The binder, an antibody Fv, covered a surface of the Escherichia coli replication restart protein PriB that was built mostly of strands and their connecting loops, with exposed hydrophobic side chains lying among charged ones. All structures and binding outcomes here were computed and would need confirming by experiment.

Target sequence: TNRLVLSGTVCRAPLRKVSPSGIPHCQFVLEHRSVQEEAGFHRQAWCQMPVIVSGHENQAITHSITVGSRITVQGFISCHKAKNGLSKMVLHAEQIELIDSGD

Starting design: VH: QVQLQQSGPRLVRPSQTLSLTCAISGDSKSKKVKIYSWIRQSPSRGLEWLGRTLSTKSLDDDYAVSVKSRITVNPDTSRNQFTLQLNSVTPEDTALYYCAREKIRGNEIIPAFDYWGQGTLVTVSS VL: QSALTQPASVSGSPGQSITISCTGTSSDVGGSSLVSWYQQHPDKAPKVLLYEIRRRPSGVSSRFSGSKSGNTASLTISGLQAEDQADYHCSSTTSNFEDVFGGGTKLTVL

In silico complex, binder last:
């Protein structure tokens, strides 16, 4: 099983591309910070997770996403090779829910 | 209504330890963990975040790199307060010191200081 | 030296709109949603105006708005009023999990 659910705030403007095969993609970064329980203590958890939304069916909701949007993303994770040659983990979005569009 | 009340000395000599206390009232006895920070302000450096602590025991320290070797921030849940200790002070540590609370939504940390203490002006001088 | 760059001062007349900038790097303002703005009147503690780039806490006027583009965050005050005369500070969380502040901007209402 490869299933991740993450809520957070979009910290970079979505970037849109169309692959050579004609598939639309939308990329952004989801920032998460929380307090978690671990080993009977508390710990702060923080990450900036790259997210990609691929395919025609999923693009409509991405037009509602801007910097500062709060969302929940469900999907799977996979490593991608970045331009600098290093691997980075990306969350491939299967479902997106807007939590809070504003104040 | 949340209130943060600071106490501690106003004059500290070089090489000594600066100790300040922040007492919290009005932050209901909710079982949620709270996050508190120390921030200082000086004319030359402006506002400067020093470190944070959880209201309960934490697995991690979270201190600014600039002071990490000299600072300790500890909660005291029995007295509903937390403390700052800054060792080996110099005149460059002269500043107005504030304690502050970070905003939380559920278990999510919102990095904004929504409540501040009244400030304590600390002078480091012989 | 402050980690984030703000103009030292700005001024405006009552009723006008003004904007205060806060410029960092891709390791802070540019890469983080954790950007806040604080208002500080003389001899008072700072008061949060905006958090998470553009969100207003309860009790903060809708005249205050925020945005971010690239490595620059902006605070806009519309309908400027005399009581807006204060210092304004921006902050951001860095990629190393530290909080950093701008140098502050003194707003004068003419």

Numbering is sequential along each chain; binder residues carry VH or VL, and unprefixed residues are PriB's. At the start, VH lay mainly along the stretch from R33 to Q44, while VL covered T9 to R12, E31, W46 and V67 to R70. Each step was compared with the template, the best design so far.

Step 1 changed CDR-H2, with L to P at position 59 and D to N at position 60. VH L59 had packed against E38, F41 and R43 and shared a backbone hydrogen bond with H42, while VH D60 had formed a salt bridge with R43. The design ranked about the same. Proline, lacking a backbone NH, lost the H42 bond, and the salt bridge also went, suggesting that neither was essential.

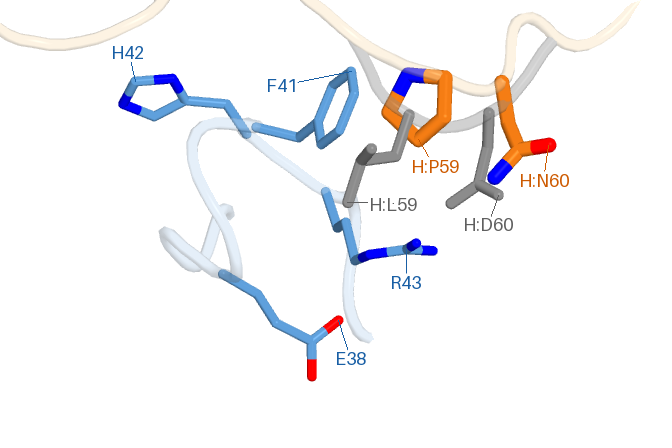
VH L to P at position 59 and D to N at position 60 beside F41, H42 and R43, with old side chains gray, new ones orange and target residues blue. Each close-up shows one of several predicted models, with close polar atoms joined by dashes; the description keeps to bonds found in a majority of the models.

Step 2 combined VH K to T at position 57 with VL S to Y at position 32 and R to E at position 55. The old residues had touched, respectively, F41 and H42, E31, and G68 and R70. Predicted binding held level. Threonine kept the lysine's contacts and tyrosine reached R12 and Q48, but glutamate sat near the acidic D100 and D103, possibly cancelling a benefit.

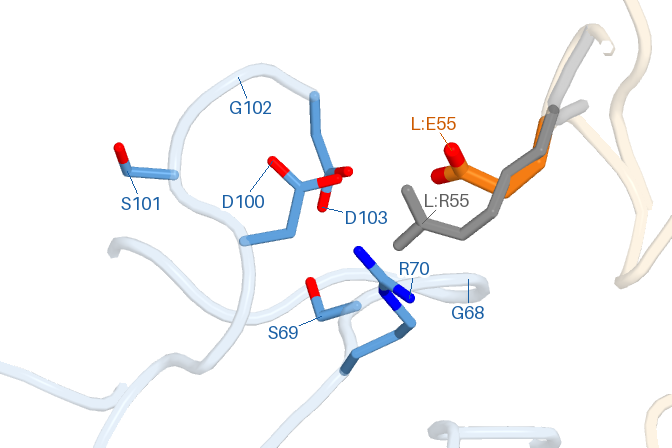
VL R to E at position 55, with G68, R70, D100 and D103.

Step 3 paired VH L to I at position 59, on the E38 to R43 patch, with VL S to L at position 32, where serine had hydrogen-bonded to E31. This ranked better and became the template. Isoleucine kept all but the E38 contact, and leucine found no steady partner, although VL S33 gained a bond to Q48 and VL L34 packed against T9. CDR-L1 may have settled more favorably, but neither mutation was isolated.

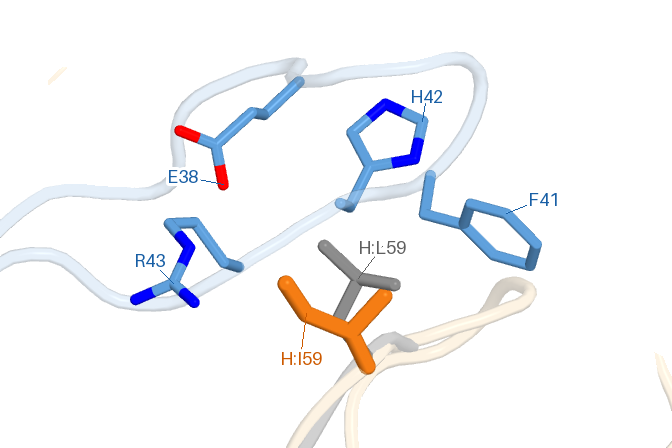
VH L to I at position 59, with E38, F41, H42 and R43.

Step 4 made VH I to Y at position 59, plus VL E to D at position 52 and F to K at position 97. These had contacted F41 to R43, T9 and W46, respectively. The result was a slight predicted gain, and all three were carried forward. Tyrosine added packing on E38 and a hydrogen bond to its backbone, aspartate held T9, and lysine let go of W46. The ring's longer reach plausibly helped.

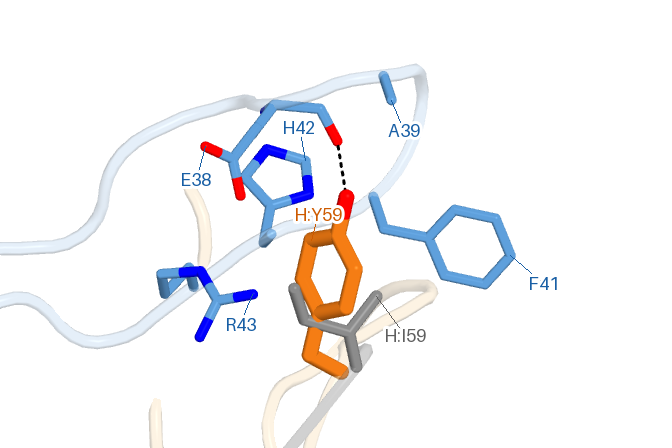
VH I to Y at position 59, with E38, F41, H42 and R43.

Step 5 tried VH Y to N at position 59 and N to R at position 107, with VL G to W at position 30. Tyrosine had spanned E38 to R43, asparagine had bonded to the V35 backbone, and glycine had grazed R12. The ranking hardly moved. VH N59 retained only F41, arginine preserved the backbone bond, and tryptophan spread over E31 and W46 to Q48, perhaps replacing the lost packing.

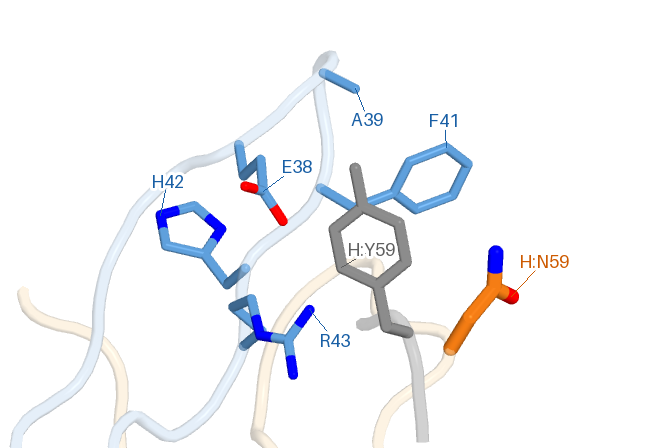
VH Y to N at position 59, with E38, F41, H42 and R43.

Step 6 introduced VH V to A at position 33 and I to E at position 109, with VL T to L at position 94. Valine had touched V35 and H42, isoleucine had covered R33 to V35 and Q44, and threonine had lacked a steady contact. This was a poorer predicted binder. Glutamate formed a salt bridge with R33 but lost the backbone bond to it, both VH positions left V35, and leucine only brushed W46. Charge pairing probably could not replace that close fit.

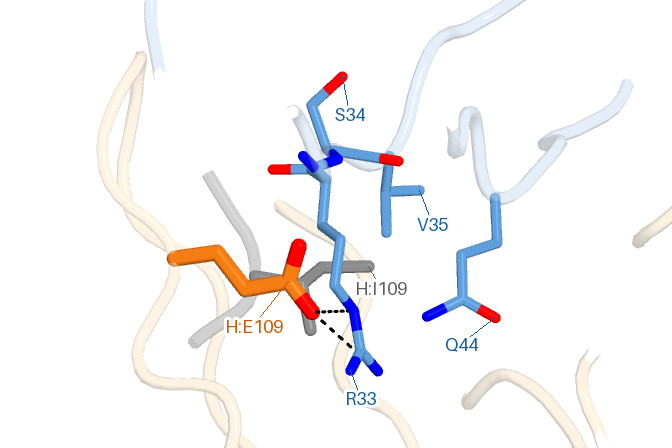
VH I to E at position 109, with R33, S34, V35 and Q44.

Step 7 placed two lysines: VH Y to K at position 59, on the E38 to R43 patch, and VL R to K at position 55, which had touched G68, R70 and S101. Predicted binding was essentially unchanged. VH K59 kept only F41, and VL K55 scarcely reached the target. Easing repulsion from R70 may have offset those losses.

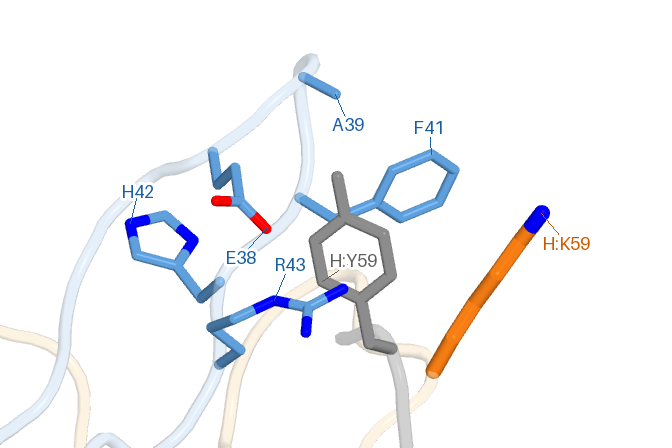
VH Y to K at position 59, with E38, F41, H42 and R43.

Step 8 altered VL with G to Y at position 30, S to A at position 33 and R to S at position 55. Glycine had skimmed R12, serine had hydrogen-bonded to E31 and Q48, and arginine to the G68 backbone. The combination ranked worse. Tyrosine reached R12 and Q48, but alanine only packed against C11 and VL S55 lost G68. Since shedding the VL R55 contacts had been tolerated before, the missing VL S33 hydroxyl was a reasonable suspect.

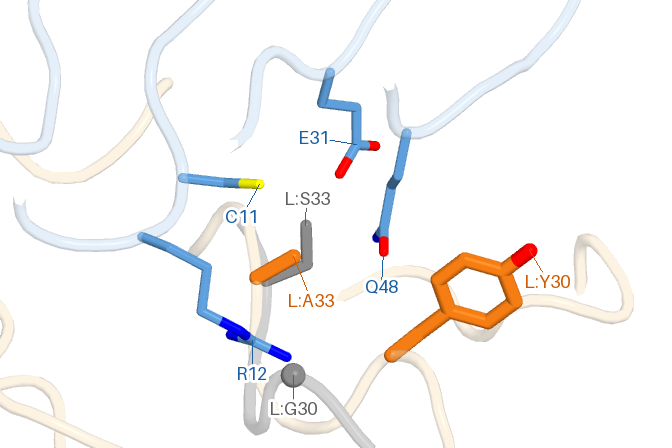
VL S to A at position 33 and G to Y at position 30, with C11, R12, E31 and Q48.

Step 9 made VL L to S at position 34, where leucine had rested on T9, C11 and E31, and VL N to S at position 96, which had no steady partner. Neither gain nor loss was predicted. VL S34 hydrogen-bonded to E31, apparently a fair exchange for the packing, and VL S96 stayed free.

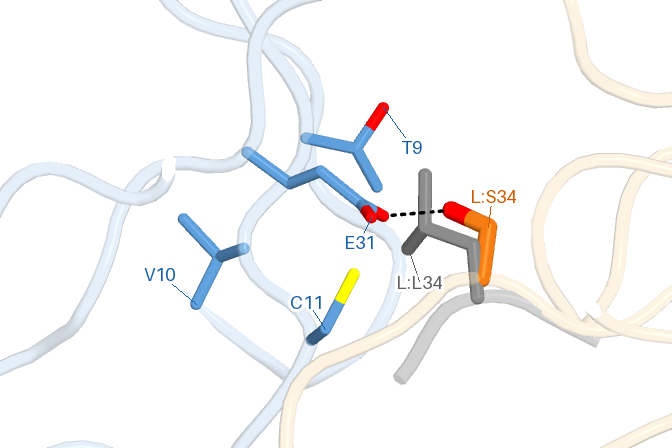
VL L to S at position 34, with T9, C11 and E31.

Step 10 brought VH Y to G at position 59 together with VL L to G at position 34 and R to I at position 54. Tyrosine had covered E38 to R43, leucine T9, C11 and E31, and arginine had hydrogen-bonded to T66, V67 and S69. These mutations were predicted to diminish binding. VH G59 lost contact, VL G34 made only a backbone bond to E31, and isoleucine merely lay against G68. Thinning three patches at once was probably too much.

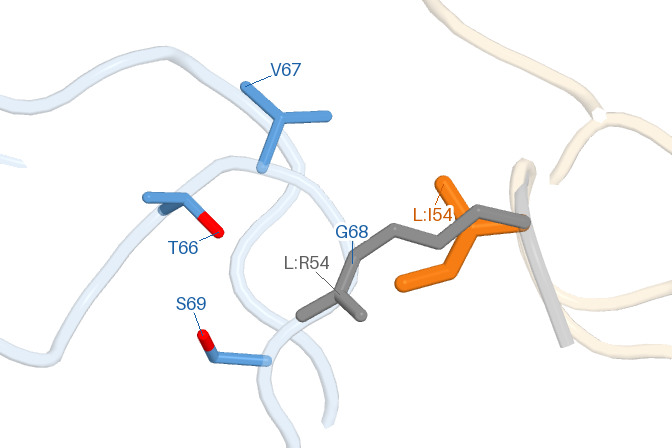
VL R to I at position 54, with T66, V67, G68 and S69.

Step 11 tested VL R to L at position 54, beside the T66 to S69 segment, and VL S to N at position 58, which had bonded to the D103 backbone. It ranked alongside the template. Both new residues made only glancing contact, so the arginine's hydrogen bonds appeared dispensable here.

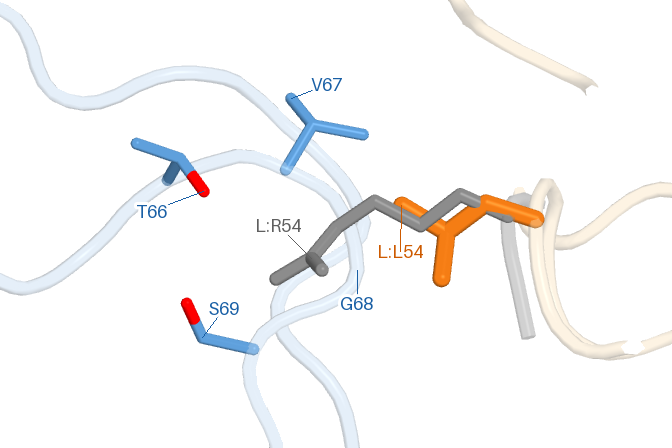
VL R to L at position 54, with T66, V67, G68 and S69.

Step 12 made VH T to V at position 56, with VL D to E at position 52 and R to H at position 55. Threonine had touched H42, aspartate T9, and arginine had bonded to G68 while crowding the like-charged R70. The design ranked slightly better and became the template. The H42, T9 and G68 contacts survived, and the longer glutamate added a salt bridge to R70. Better charge matching around R70 was the likely reason, since histidine is mostly neutral.

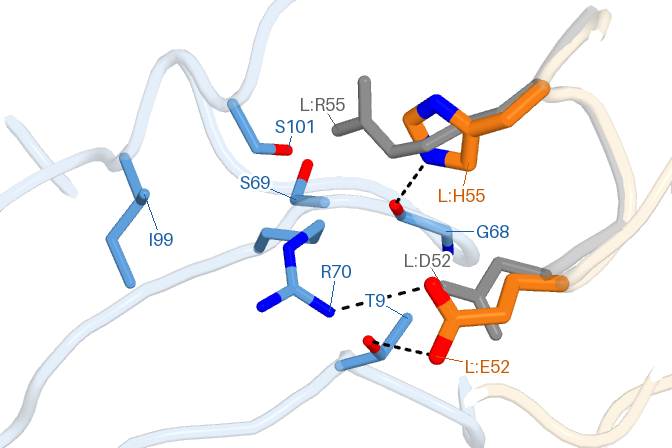
VL R to H at position 55 and D to E at position 52, with T9, G68 and R70.

Step 13 combined VH R to M at position 52 and I to Q at position 109 with VL G to E at position 31. Arginine had sat near the positive R33, isoleucine along R33 to V35, and glycine just within reach of R12. Predicted binding stayed level. Methionine met Q44, glutamate paired with R12, and glutamine kept the R33 backbone bond. Reduced packing on V35 may have cancelled the improved electrostatics.

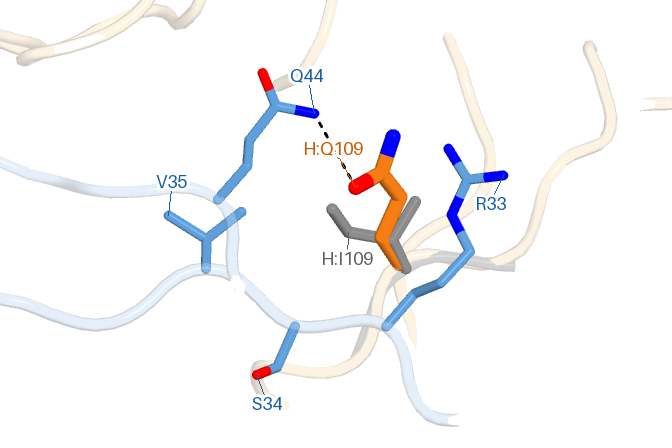
VH I to Q at position 109, with R33, S34, V35 and Q44.

Step 14 changed VH with V to N at position 56, R to H at position 105 and E to W at position 108. Valine had touched H42, arginine had brushed S101 and G102, and glutamate had paired with R70. The rank was much the same. VH N56 bonded to H42, histidine made no steady contact, and tryptophan lay against G8, R70 and I99, seemingly compensating for the lost salt bridge.

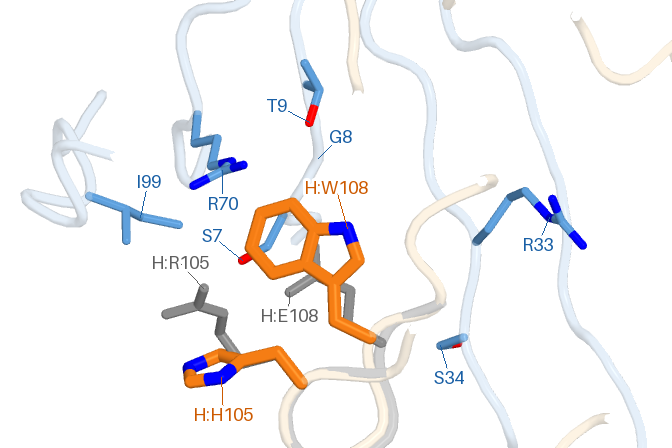
VH E to W at position 108 and R to H at position 105, with G8, R70 and I99.

Step 15 tried VH Y to G at position 59, with VL H to R at position 55 and P to A at position 57. Tyrosine had covered E38 to R43, histidine had bonded to G68, and proline had no steady partner. No clear change was predicted. Glycine and alanine made no lasting contact, while arginine returned beside R70 and paired with D100. The contacts did not fully explain why losing tyrosine cost so little.

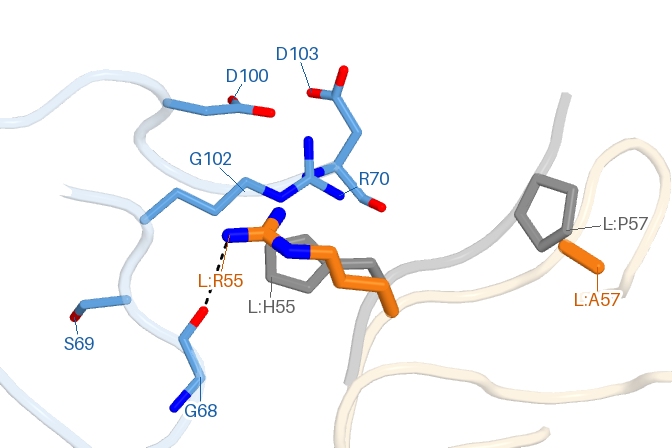
VL H to R at position 55 and P to A at position 57, with G68, R70 and D100.

Step 16 joined VH R to S at position 105 with VL L to Y at position 34 and R to L at position 54. VH R105 had grazed S101 and G102, VL L34 had packed against T9, C11 and E31, and VL R54 had held V67 to S69. A large predicted loss followed. Serine made no steady contact, leucine kept only G68, and tyrosine bonded to the E31 backbone but left C11. The salt bridge from VH E102 to R33 also disappeared. Because the other two positions had tolerated substitution, the bulky tyrosine was the likeliest cause.

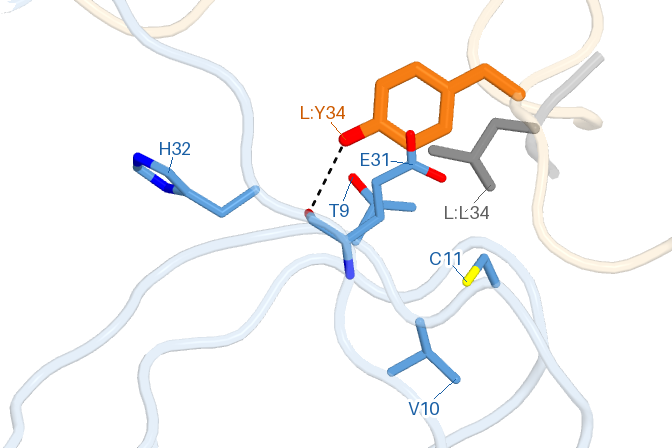
VL L to Y at position 34, with T9, C11 and E31.

Step 17 made VH V to T at position 56 and Y to L at position 59, with VL L to N at position 32. The VH pair had covered E38 to R43, and VL L32 had packed against R12 and V29. The design ranked worse. Threonine kept H42, VH L59 lost the E38 hydrogen bond, and asparagine bonded to R12 and Q48 but left V29. Lost hydrophobic contact may have mattered, though the VH reversions could have contributed.

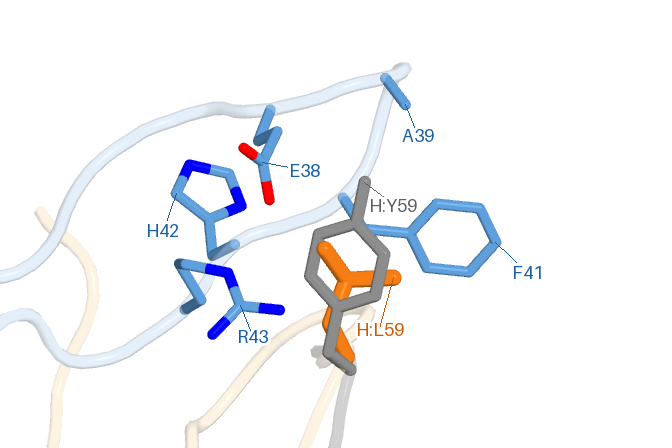
VH Y to L at position 59, with E38, F41, H42 and R43.

The best design overall came from step 12. It ranked far better than the start, with a confidently predicted interface, and its new residues were VH V56 and Y59 and VL L32, H55 and K97.

Final design: VH: QVQLQQSGPRLVRPSQTLSLTCAISGDSKSKKVKIYSWIRQSPSRGLEWLGRTLSVKSYDDDYAVSVKSRITVNPDTSRNQFTLQLNSVTPEDTALYYCAREKIRGNEIIPAFDYWGQGTLVTVSS VL: QSALTQPASVSGSPGQSITISCTGTSSDVGGLSLVSWYQQHPDKAPKVLLYEIRHRPSGVSSRFSGSKSGNTASLTISGLQAEDQADYHCSSTTSNKEDVFGGGTKLTVL

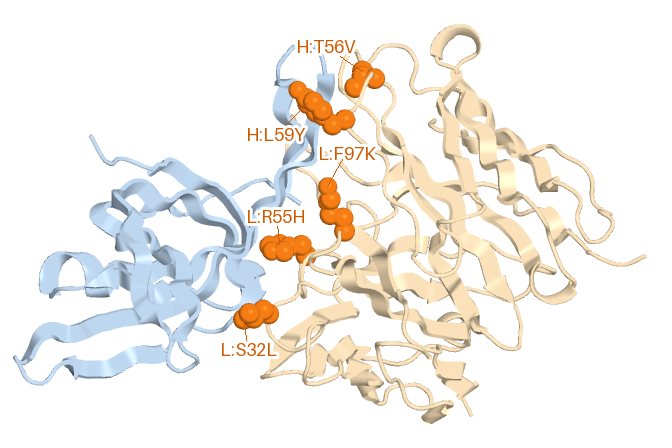
The whole final complex, with PriB pale blue, the binder pale orange and side chains differing from the start as orange spheres.

Although mutations were never tested singly, the predictions favored hydrophobic cover for V35 from VH V33 and I109, with the latter's backbone bond to R33 intact and VH E102 pairing with that arginine. CDR-H2 lay along F41 and H42, where tyrosine at VH position 59 made the fullest contact but was replaceable. In VL, they favored leucine at position 32 against R12 and V29, a hydroxyl at 33, and leucine or serine at 34. Near R70, they leaned toward glutamate at VL position 52 with histidine at 55. The changes to avoid were a bulky ring at VL position 34, an acid at VH position 109 alongside reduced V35 packing, and stripping several patches together. Extra salt bridges alone did not reliably boost predicted binding.